# An antibody Fv against a Capnocytophaga PIN domain nuclease

The starting design was an antibody Fv modelled against a largely helical face of a PIN domain nuclease from Capnocytophaga. Every structure and every change in binding described here came from prediction, and none from measurement.

Target sequence: MIVIADSNIFFGSLIAPNGELASILKDKNMQFMAPDYIIEEVKDHLDTIKKKRKKDKTNRQILADLALLLKNITVVPLEDLSNKNIQKAFSIVKDIDEDDYPFIAMHLQYKHKIWSRDEDLIEGLTQKGYGHFFTSTEELKKHLYKKKK

Starting design: VH: DVQLQESGPSLVKPSQTLSLTCSVTGDLITIDKWSWIRKFPGNRLEYMGYVFFQGRTFYNPSLKSRISITRDTSKNQYYLDLNSVTTEDTATYYCANKGAKYWGQGTLVTVSA VL: DIVLTQSPATLSVTPGNSVSLSCRASQSVGKNLHWYQQKSHESPRLLIKYATKRASGIPSRFSGSGSGTDFTLSINSVETEDFGMYFCQQRFSRLPTFGGGTKLEIK

Modelled complex:
């Protein structure tokens, strides 16, 4: 099972490295993809990540943590996505949150579901008939439970 | 704060290799795209290429047989090698991250006999 | 390659007035169009990313608009530190390209 992880999965994992999101993201029975866009998103939100952490870390330390998370994740440059899929993704999501088009484009191209915690994005796309793009933390937990059996 | 600084020769003879170093402080080079961009006389900017995660590269097709961009993560540096230069390679060379939020100061490289 | 055409090449303005700079792409780049300022003897400075989003630390007098092929950088109430070169860049295609620039100079 290959799953596309959104920026909020990485934010949560960097904020709480021993939390549920981080545990799932690091589980070797999962295969994750992410657009390189998440690197820019983390860099743009370093102050927010630092504020929400229990233990202080510098920007350098948080980015080192990100590099470790990405070591076993397939990071796809946006340039590898087709123009057709980029344009379609932008059209689908621009009235909800145009910044999320990279994740939609990856789904259109690779057909893997998106693991997102962005309720506005999920609700907005579900109302447009695109709810099937997404998977949930509960679905991933069920998958991991089966794999361990 | 992220800072980038170019270093290398300011004068290179035709047919030689232009070699530049970009030193990065305040950020790790391991996970972003780290670029070389040059500005010709007359204010024309040209994107030369990048080195990326796990050492993957992209090169401008117009340069692809002459260009090499490499990195050394232990020194937090990345490098430009441009082979077989001509006077048309005279430009100010910048290092930058690909999002181009951070740029080096630029270094003028003159190619002349 | 995607060609970006900036106009005008030179724009003379009295401080306090507002201006608009144009960038036109030879084919659609969606919103993957970015604006830079470069003053004499300085490195380029990112102003606007993804057509409309100000980069951190950029004053609110700078704004961007457009999508597809036609893009505008607007500067409300130009200040003396705003004079210099302005470049657009697309990152839609695998090879990023730059416009030829607009010089903003004091009238």
């Amino acid at each position: 099972m290959i799953v596309i992880a959104d920026s909020n999965i990485f934010f949560g994992s960097l904020i709480a490295p021993n939390g549920e999101l981080a545990s799932i993201l690091k589980d070797k029975n999962m295969q994750f993809m992410a657009p390189d866009y998440i690197i820019e998103e983390v860099k743009d939100h370093l102050d927010t990540i630092k504020k929400k952490r229990k233990k202080d870390k510098t920007n350098r330390q948080i980015l080192a943590d990100l590099a470790l998370l990405l070591k076993n994740i397939t990071v796809v440059p946006l340039e590898d996505l087709s123009n057709k899929n980029i344009q379609k993704a932008f059209s689908i999501v621009k009235d909800i949150d145009e910044d999320d088009y990279p994740f939609i484009a990856m789904h259109l191209q690779y057909k893997h579901k998106i693991w997102s915690r962005d309720e506005d994005l999920i609700e907005g796309l579900t109302q447009k008939g695109y709810g099937h793009f997404f998977t949930s933390t509960e679905e991933l937990k069920k998958h991991l439970y089966k794999k361990k059996k | 704060d992220v800072q980038l600084q170019e270093s290398g020769p300011s004068l290179v003879k035709p047919s030689q290799t232009l070699s530049l170093t970009c030193s990065v402080t305040g950020d790790l080079i391991t996970i972003d795209k780290w670029s070389w961009i040059r500005k010709f006389p007359g204010n024309r900017l040209e994107y030369m290429g990048y080195v990326f995660f796990q050492g993957r590269t992209f090169y401008n097709p117009s340069l692809k047989s002459r260009i090499s961009i490499t990195r050394d993560t232990s020194k937090n540096q990345y490098y430009l090698d441009l082979n077989s230069v001509t006077t048309e390679d005279t430009a100010t060379y910048y290092c930058a991250n690909k999002g181009a939020k951070y740029w080096g100061q630029g270094t003028l490289v003159t190619v002349s006999a | 390659d995607i060609v970006l055409t900036q106009s005008p090449a030179t724009l003379s303005v009295t401080p306090g007035n507002s201006v608009s700079l144009s960038c036109r792409a030879s084919q659609s780049v969606g919103k993957n169009l970015h604006w830079y300022q470069q003053k004499s003897h300085e490195s380029p400075r990112l102003l606007i990313k993804y057509a409309t989003k100000r980069a951190s630390g950029i004053p609110s007098r700078f704004s961007g608009s457009g999508s597809g092929t036609d893009f505008t950088l607007s500067i409300n109430s130009v200040e003396t530190e705003d004079f210099g070169m302005y470049f657009c860049q697309q990152r839609f295609s695998r090879l990023p390209t730059f416009g030829g620039g607009t010089k903003l100079e004091i009238k």

Residues are numbered sequentially along each chain, not by an antibody numbering scheme.

The heavy chain covered a hydrophobic patch of the target. Heavy Ile31 lay against Ile39, Leu66 and Ala67, heavy Leu28 against Ala64, heavy Phe52 against Pro77 and heavy Phe53 against Leu70. Around the patch, heavy Asp27 and Asp32 formed salt bridges with target Lys43, heavy Lys33 paired with Asp36 and Glu79, and heavy Arg56 hydrogen-bonded to the backbone of Val75.

The light chain met a more acidic surface. Light Lys49 paired with target Asp44, light Lys53 with Asp99 and light Lys31 with Glu98, while light Tyr50 hydrogen-bonded to Glu40. Light Lys31 also rested on target Phe90, light Phe92 on Asn83 and Gln87, and light Arg94 on Glu79. Each variant was made from the incumbent, the best design up to that point, and compared with it.

## CDR-H1, CDR-H2 and the surface around target Lys43

Heavy D27Y decreased predicted affinity sharply. Asp27, in CDR-H1, had formed a salt bridge with target Lys43, and with tyrosine there the complex could no longer be modelled with confidence. Losing the negative charge, adding a bulky ring, or both may have been responsible.

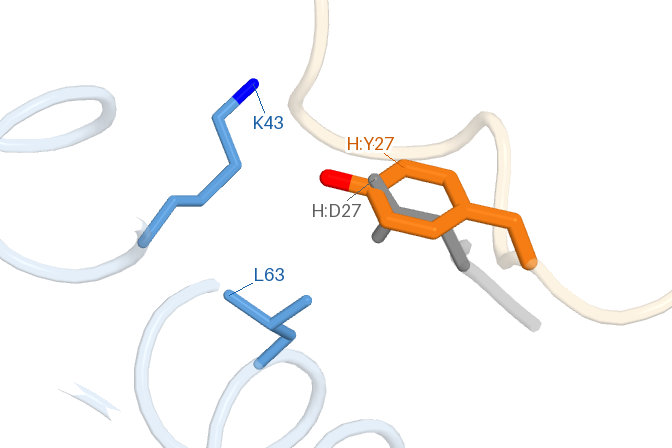
Heavy D27Y near target Lys43 and Leu63, with the old side chain in gray, the new one in orange and target residues in blue. The close-ups each come from a single predicted structure, whose polar contacts are dashed; a bond that most other predictions lack is treated as absent in the text.

With heavy F52W, predicted affinity was essentially unchanged, and the starting design remained the incumbent. The larger CDR-H2 ring kept the contact with target Pro77 and extended to Val75, but neighboring heavy Phe53 lost its hold on Leu70. Packing gained in one place was plausibly offset in the other.

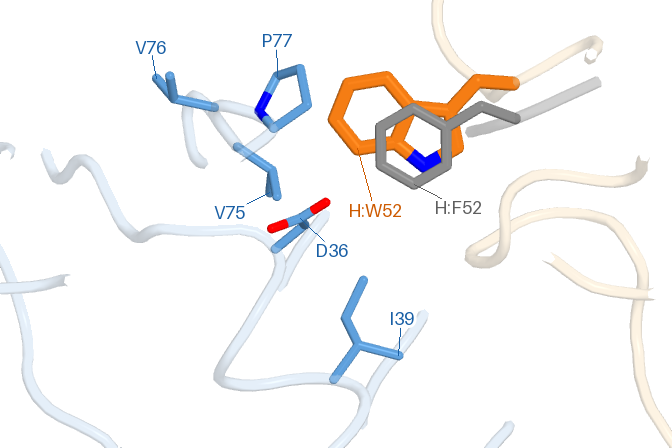
Heavy F52W beside target Ile39, Val75 and Pro77.

Heavy D27R + I31V was computed to be strongly unfavorable, and yielded no dependable binding geometry. Arginine put a positive charge where aspartate had paired with target Lys43, while valine shortened the side chain that had met Ile39, Leu66 and Ala67. Either edit could have done harm.

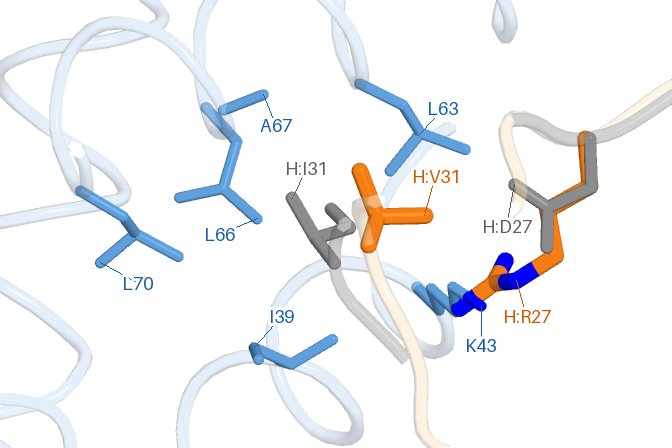
Heavy D27R + I31V laid onto the earlier design's pose, with target Ile39, Lys43, Leu66 and Ala67.

A large decrease in predicted affinity followed heavy F52S + light Y50Q. Serine removed the ring that had rested on target Pro77, and glutamine replaced the CDR-L2 tyrosine that had hydrogen-bonded to Glu40. The variant's placement was uncertain, and the loss could not be assigned to one chain.

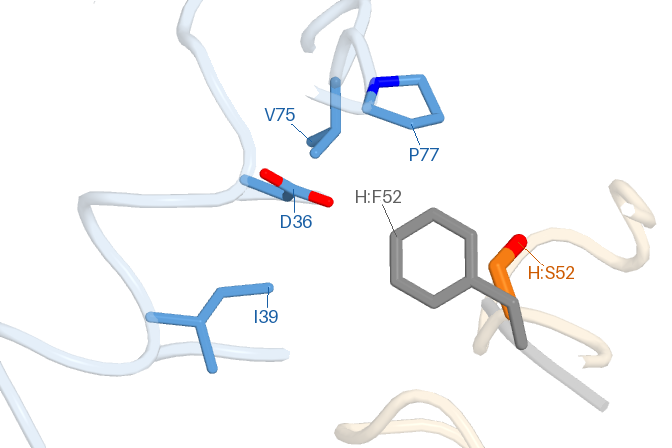
Heavy F52S with target Ile39, Val75 and Pro77.

Heavy D27S + Y50L also decreased predicted affinity steeply, leaving no reliable pose. Serine could not keep the salt bridge to target Lys43, and leucine replaced a CDR-H2 tyrosine that had only grazed Glu79. Every variant lacking Asp27 had fared badly, which suggested that the acid mattered, although only D27Y had been tested alone.

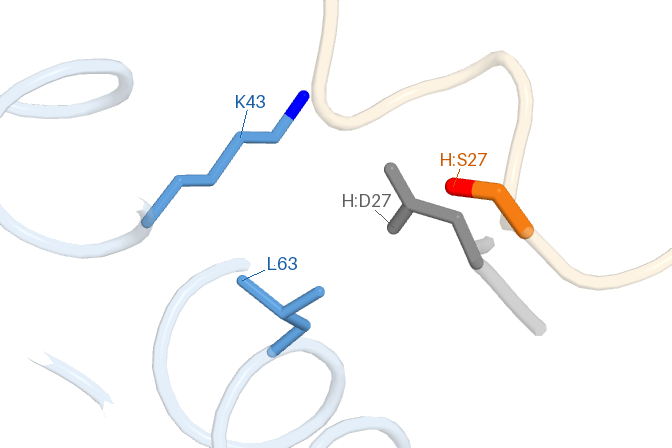
Heavy D27S near target Lys43 and Leu63.

Heavy Y50P was computed to be unfavorable. The faint contact with target Glu79 gave way to none that persisted, and elsewhere heavy Ile31 lost Leu66 and heavy Phe53 lost Leu70. Proline restricts the backbone and lacks an amide hydrogen, so it may have disturbed the support for the loops that covered the hydrophobic patch.

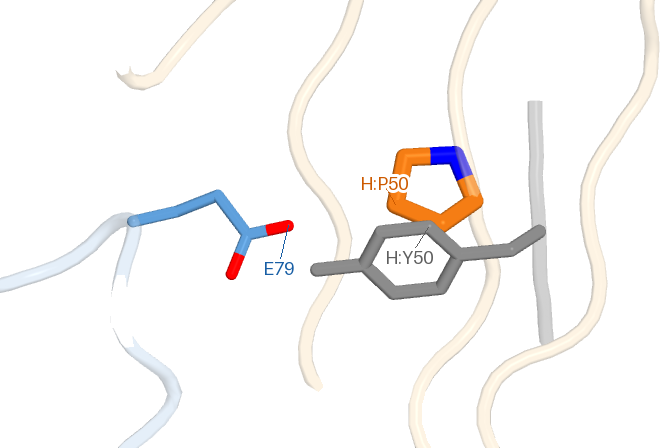
Heavy Y50P and target Glu79.

For heavy I31M + light G30Q, predicted affinity decreased greatly and the docking became uncertain. A long, flexible methionine replaced the branched isoleucine against target Ile39, Leu66 and Ala67. Light Gly30, in CDR-L1, had made no lasting target contact. A poorer fit in the hydrophobic patch was possible, but the edits were not separated.

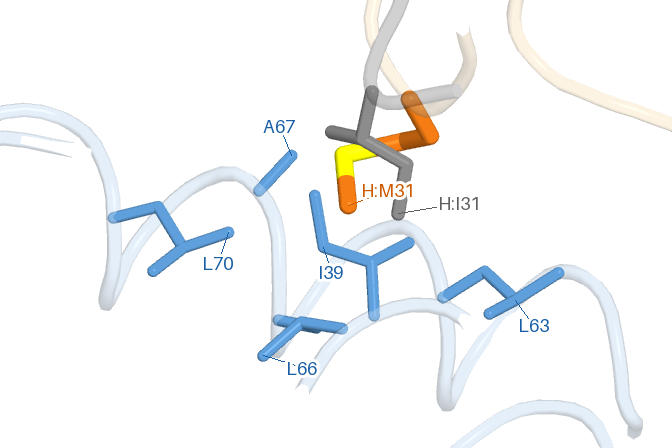
Heavy I31M among target Ile39, Leu63, Leu66, Ala67 and Leu70.

Heavy D32E was computed to be highly unfavorable. Asp32 had formed a salt bridge with target Lys43, and although glutamate kept the charge, no credible pose emerged. The added methylene presumably misplaced the carboxylate or disturbed CDR-H1. An edit that conserves charge need not conserve geometry.

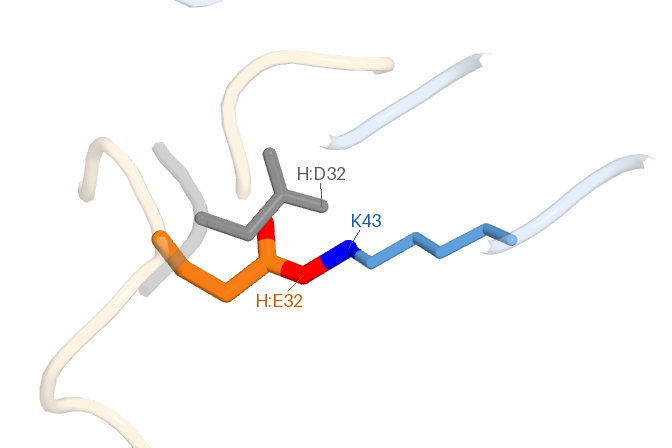
Heavy D32E and target Lys43.

Predicted affinity decreased markedly with heavy K33R + Y50R. Lys33 had paired with target Asp36 and Glu79 and leaned on Pro77, with heavy Tyr50 just reaching Glu79. Arginines might seem suited to these acids, yet the variant could not be placed with confidence. Bulky cations so close together may have crowded or repelled each other.

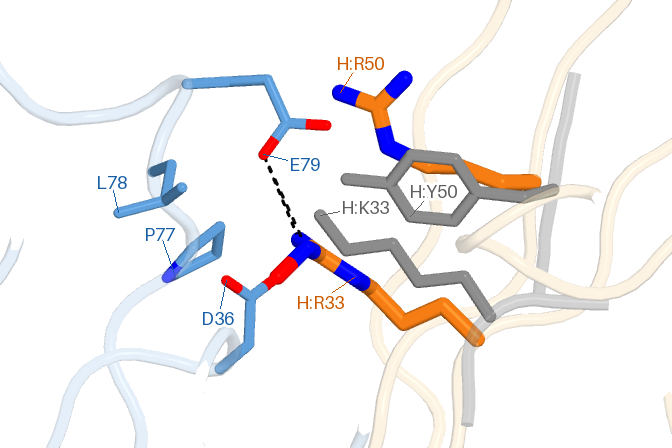
Heavy K33R + Y50R with target Asp36, Pro77 and Glu79.

## CDR-L3 and the interface salt bridges

Light F92Y left predicted affinity about level, and it was not kept. Phe92, in CDR-L3, had lain against target Asn83 and Gln87. Tyrosine lay against Asn83 and Ile86 instead and hydrogen-bonded to the Asn83 backbone. The site accepted a polar group, but the exchange of contacts brought no evident advantage.

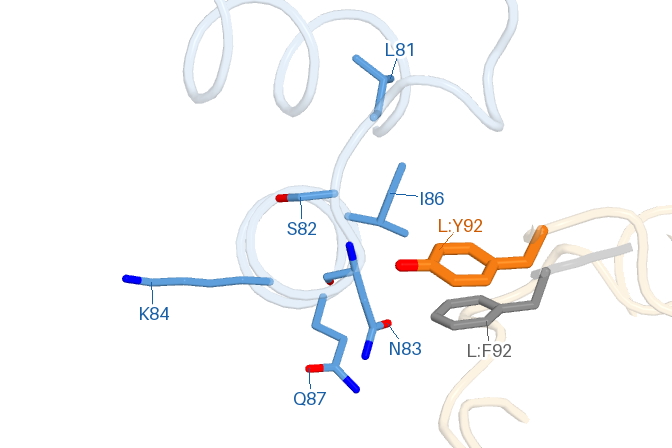
Light F92Y beside target Asn83, Ile86 and Gln87.

Heavy D32E + light K53L produced a large decrease in predicted affinity, with no trustworthy model of the complex. The edits altered the heavy-chain partner of target Lys43 and removed the CDR-L2 charge that had paired with Asp99. Because D32E had been so damaging alone, this variant said little about leucine at light position 53.

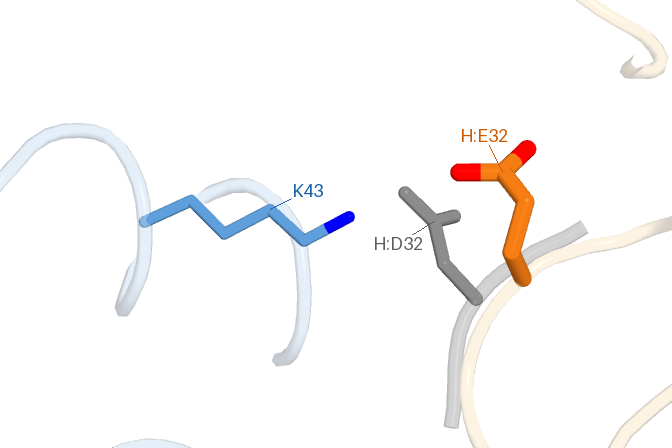
Heavy D32E, from the variant that also carried light K53L, with target Lys43.

Light F92R increased predicted affinity and became the incumbent. Where phenylalanine had rested on target Asn83 and Gln87, arginine hydrogen-bonded to Asn83 and to the backbone of Leu81, in the loop preceding that helix. Heavy Leu28 and Ile31 also gained contact with target Leu63. Arginine's reach and its several hydrogen-bond donors probably suited this polar corner better than either aromatic ring.

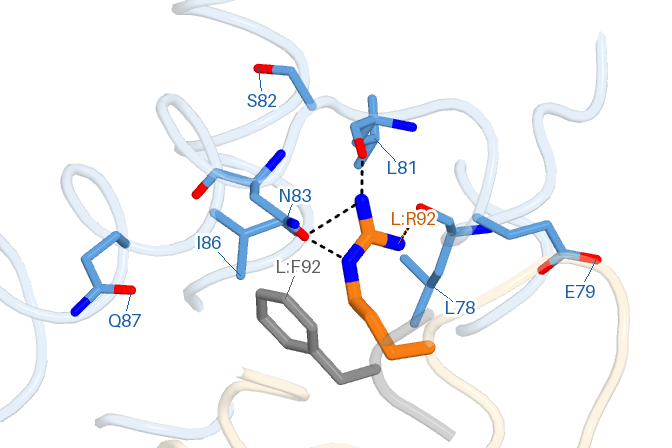
Light F92R with target Leu81, Asn83, Ile86 and Gln87.

## The acidic face, the hydrophobic patch and their margins

Heavy Q54R decreased predicted affinity relative to the new incumbent. Gln54, in CDR-H2, had only brushed target Lys71, whereas arginine hydrogen-bonded to that residue's backbone. The new bond did not account for the result. Bringing a positive charge close to a lysine may have cost more than the bond returned.

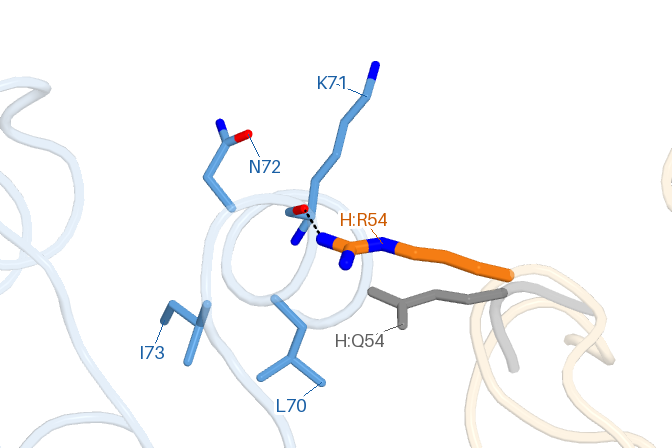
Heavy Q54R near target Leu70, Lys71 and Asn72.

Heavy K33Y + light K53R was computed to be favorable, and both edits were carried forward alongside light F92R. Heavy Lys33 had bridged to target Asp36 and Glu79. Tyrosine instead lay against Asp36 and hydrogen-bonded to it, while heavy Lys98, in CDR-H3, picked up a salt bridge to Glu79 and heavy Phe52 gained contact with Ile39.

In the previous incumbent, light Lys53 had paired with target Glu41 and Asp99. Arginine paired with Glu41 and Asp44, hydrogen-bonded to Tyr37 and still touched Asp99. Its broad guanidinium group plausibly suited this cluster of acceptors, and heavy Lys98 may have compensated for the charge removed at heavy position 33. Neither edit was tested alone, so the gain belonged to the pair.

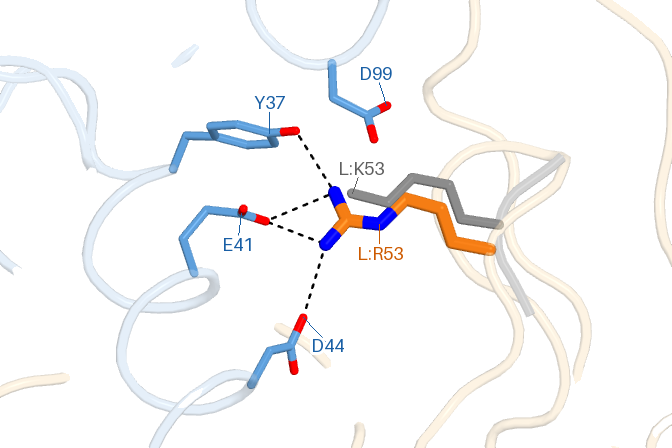
Light K53R with target Tyr37, Glu41, Asp44 and Asp99.

With heavy I31L, predicted affinity decreased. In the incumbent, Ile31 had contacted target Leu63 and Ala67. Leucine kept these, added Leu66 and made a backbone hydrogen bond to Lys43, so the contacts did not explain the loss. Isoleucine's branching next to the backbone may have better suited the shape of CDR-H1.

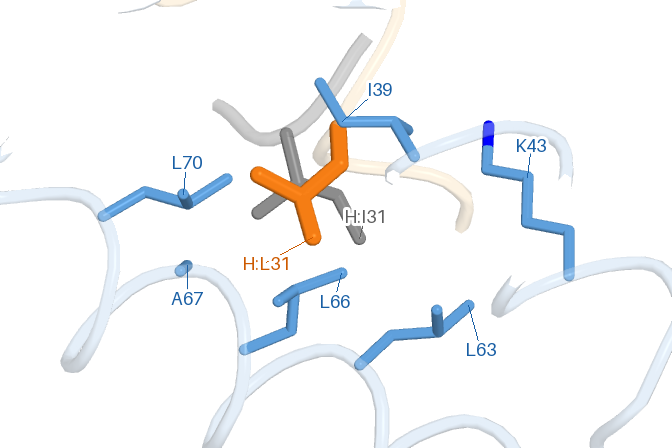
Heavy I31L among target Lys43, Leu63, Leu66 and Ala67.

Light G30F increased predicted affinity and was retained. Glycine had offered the target no stable contact, whereas phenylalanine settled against Asn83, Ile86, Gln87 and Phe90 along one side of a target helix. Neighboring light Lys31 also came to rest against Glu98. The ring probably helped by burying surface that glycine could not reach, including the nonpolar Ile86 and Phe90.

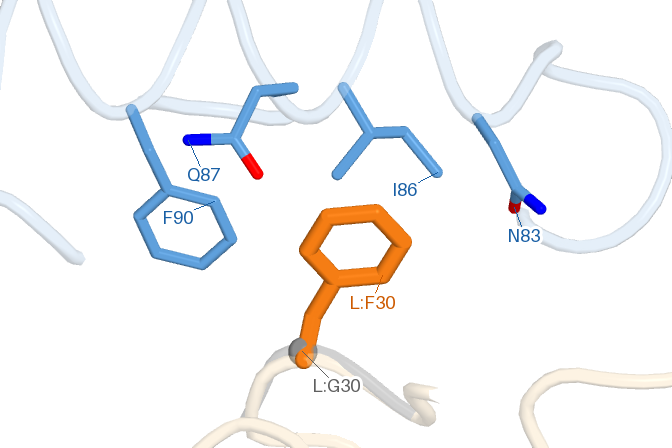
Light G30F against target Asn83, Ile86, Gln87 and Phe90.

## The assembled interface

The best design overall carried heavy K33Y + light G30F + light K53R + light F92R. Its predicted affinity was far higher than that of the starting design, and its interface was modelled with confidence.

Final design: VH: DVQLQESGPSLVKPSQTLSLTCSVTGDLITIDYWSWIRKFPGNRLEYMGYVFFQGRTFYNPSLKSRISITRDTSKNQYYLDLNSVTTEDTATYYCANKGAKYWGQGTLVTVSA VL: DIVLTQSPATLSVTPGNSVSLSCRASQSVFKNLHWYQQKSHESPRLLIKYATRRASGIPSRFSGSGSGTDFTLSINSVETEDFGMYFCQQRRSRLPTFGGGTKLEIK

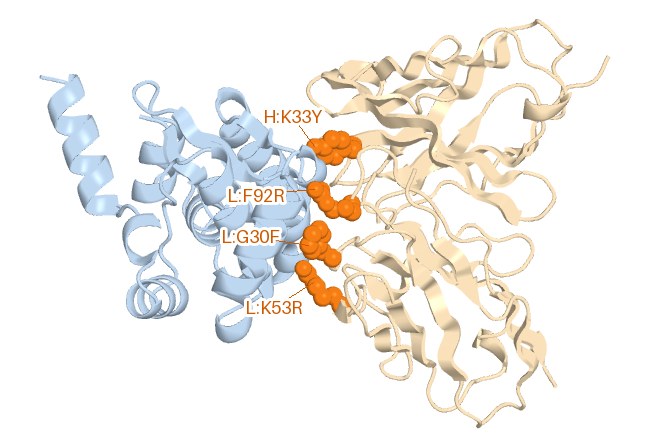
The final complex, with the target in pale blue, the binder in pale orange and the side chains that differ from the start as orange spheres.

## What the target asked of a binder

On the heavy chain, the predictions favored hydrophobic side chains over target Ile39, Leu63, Leu66, Ala67, Leu70 and Val75, supplied by Leu28, Ile31, Phe52 and Phe53. Isoleucine was preferred to leucine at position 31, and tryptophan offered no advantage at 52. Heavy position 32 called for aspartate specifically, opposite target Lys43. Heavy Asp27 was also worth keeping, although it finally lay against target Asn59 and Arg60, so its value may not have rested on its original salt bridge.

On the acidic face, the predictions favored cations and hydrogen-bond donors. Heavy Tyr33 met target Asp36, heavy Lys98 met Asp36 and Glu79, and light Lys31 met Glu98. Light Lys49, Tyr50 and Arg53 together covered Tyr37, Glu40, Glu41 and Asp44. The clearest individual gains came around the target helix bearing Asn83, with arginine at light position 92 for hydrogen bonds and phenylalanine at light position 30 for packing.

The predictions disfavored tyrosine at heavy position 27, glutamate at heavy 32, proline at heavy 50 and arginine at heavy 54, beside target Lys71. They favored leaving the aspartates and isoleucine of CDR-H1 intact and extending the interface from the light chain.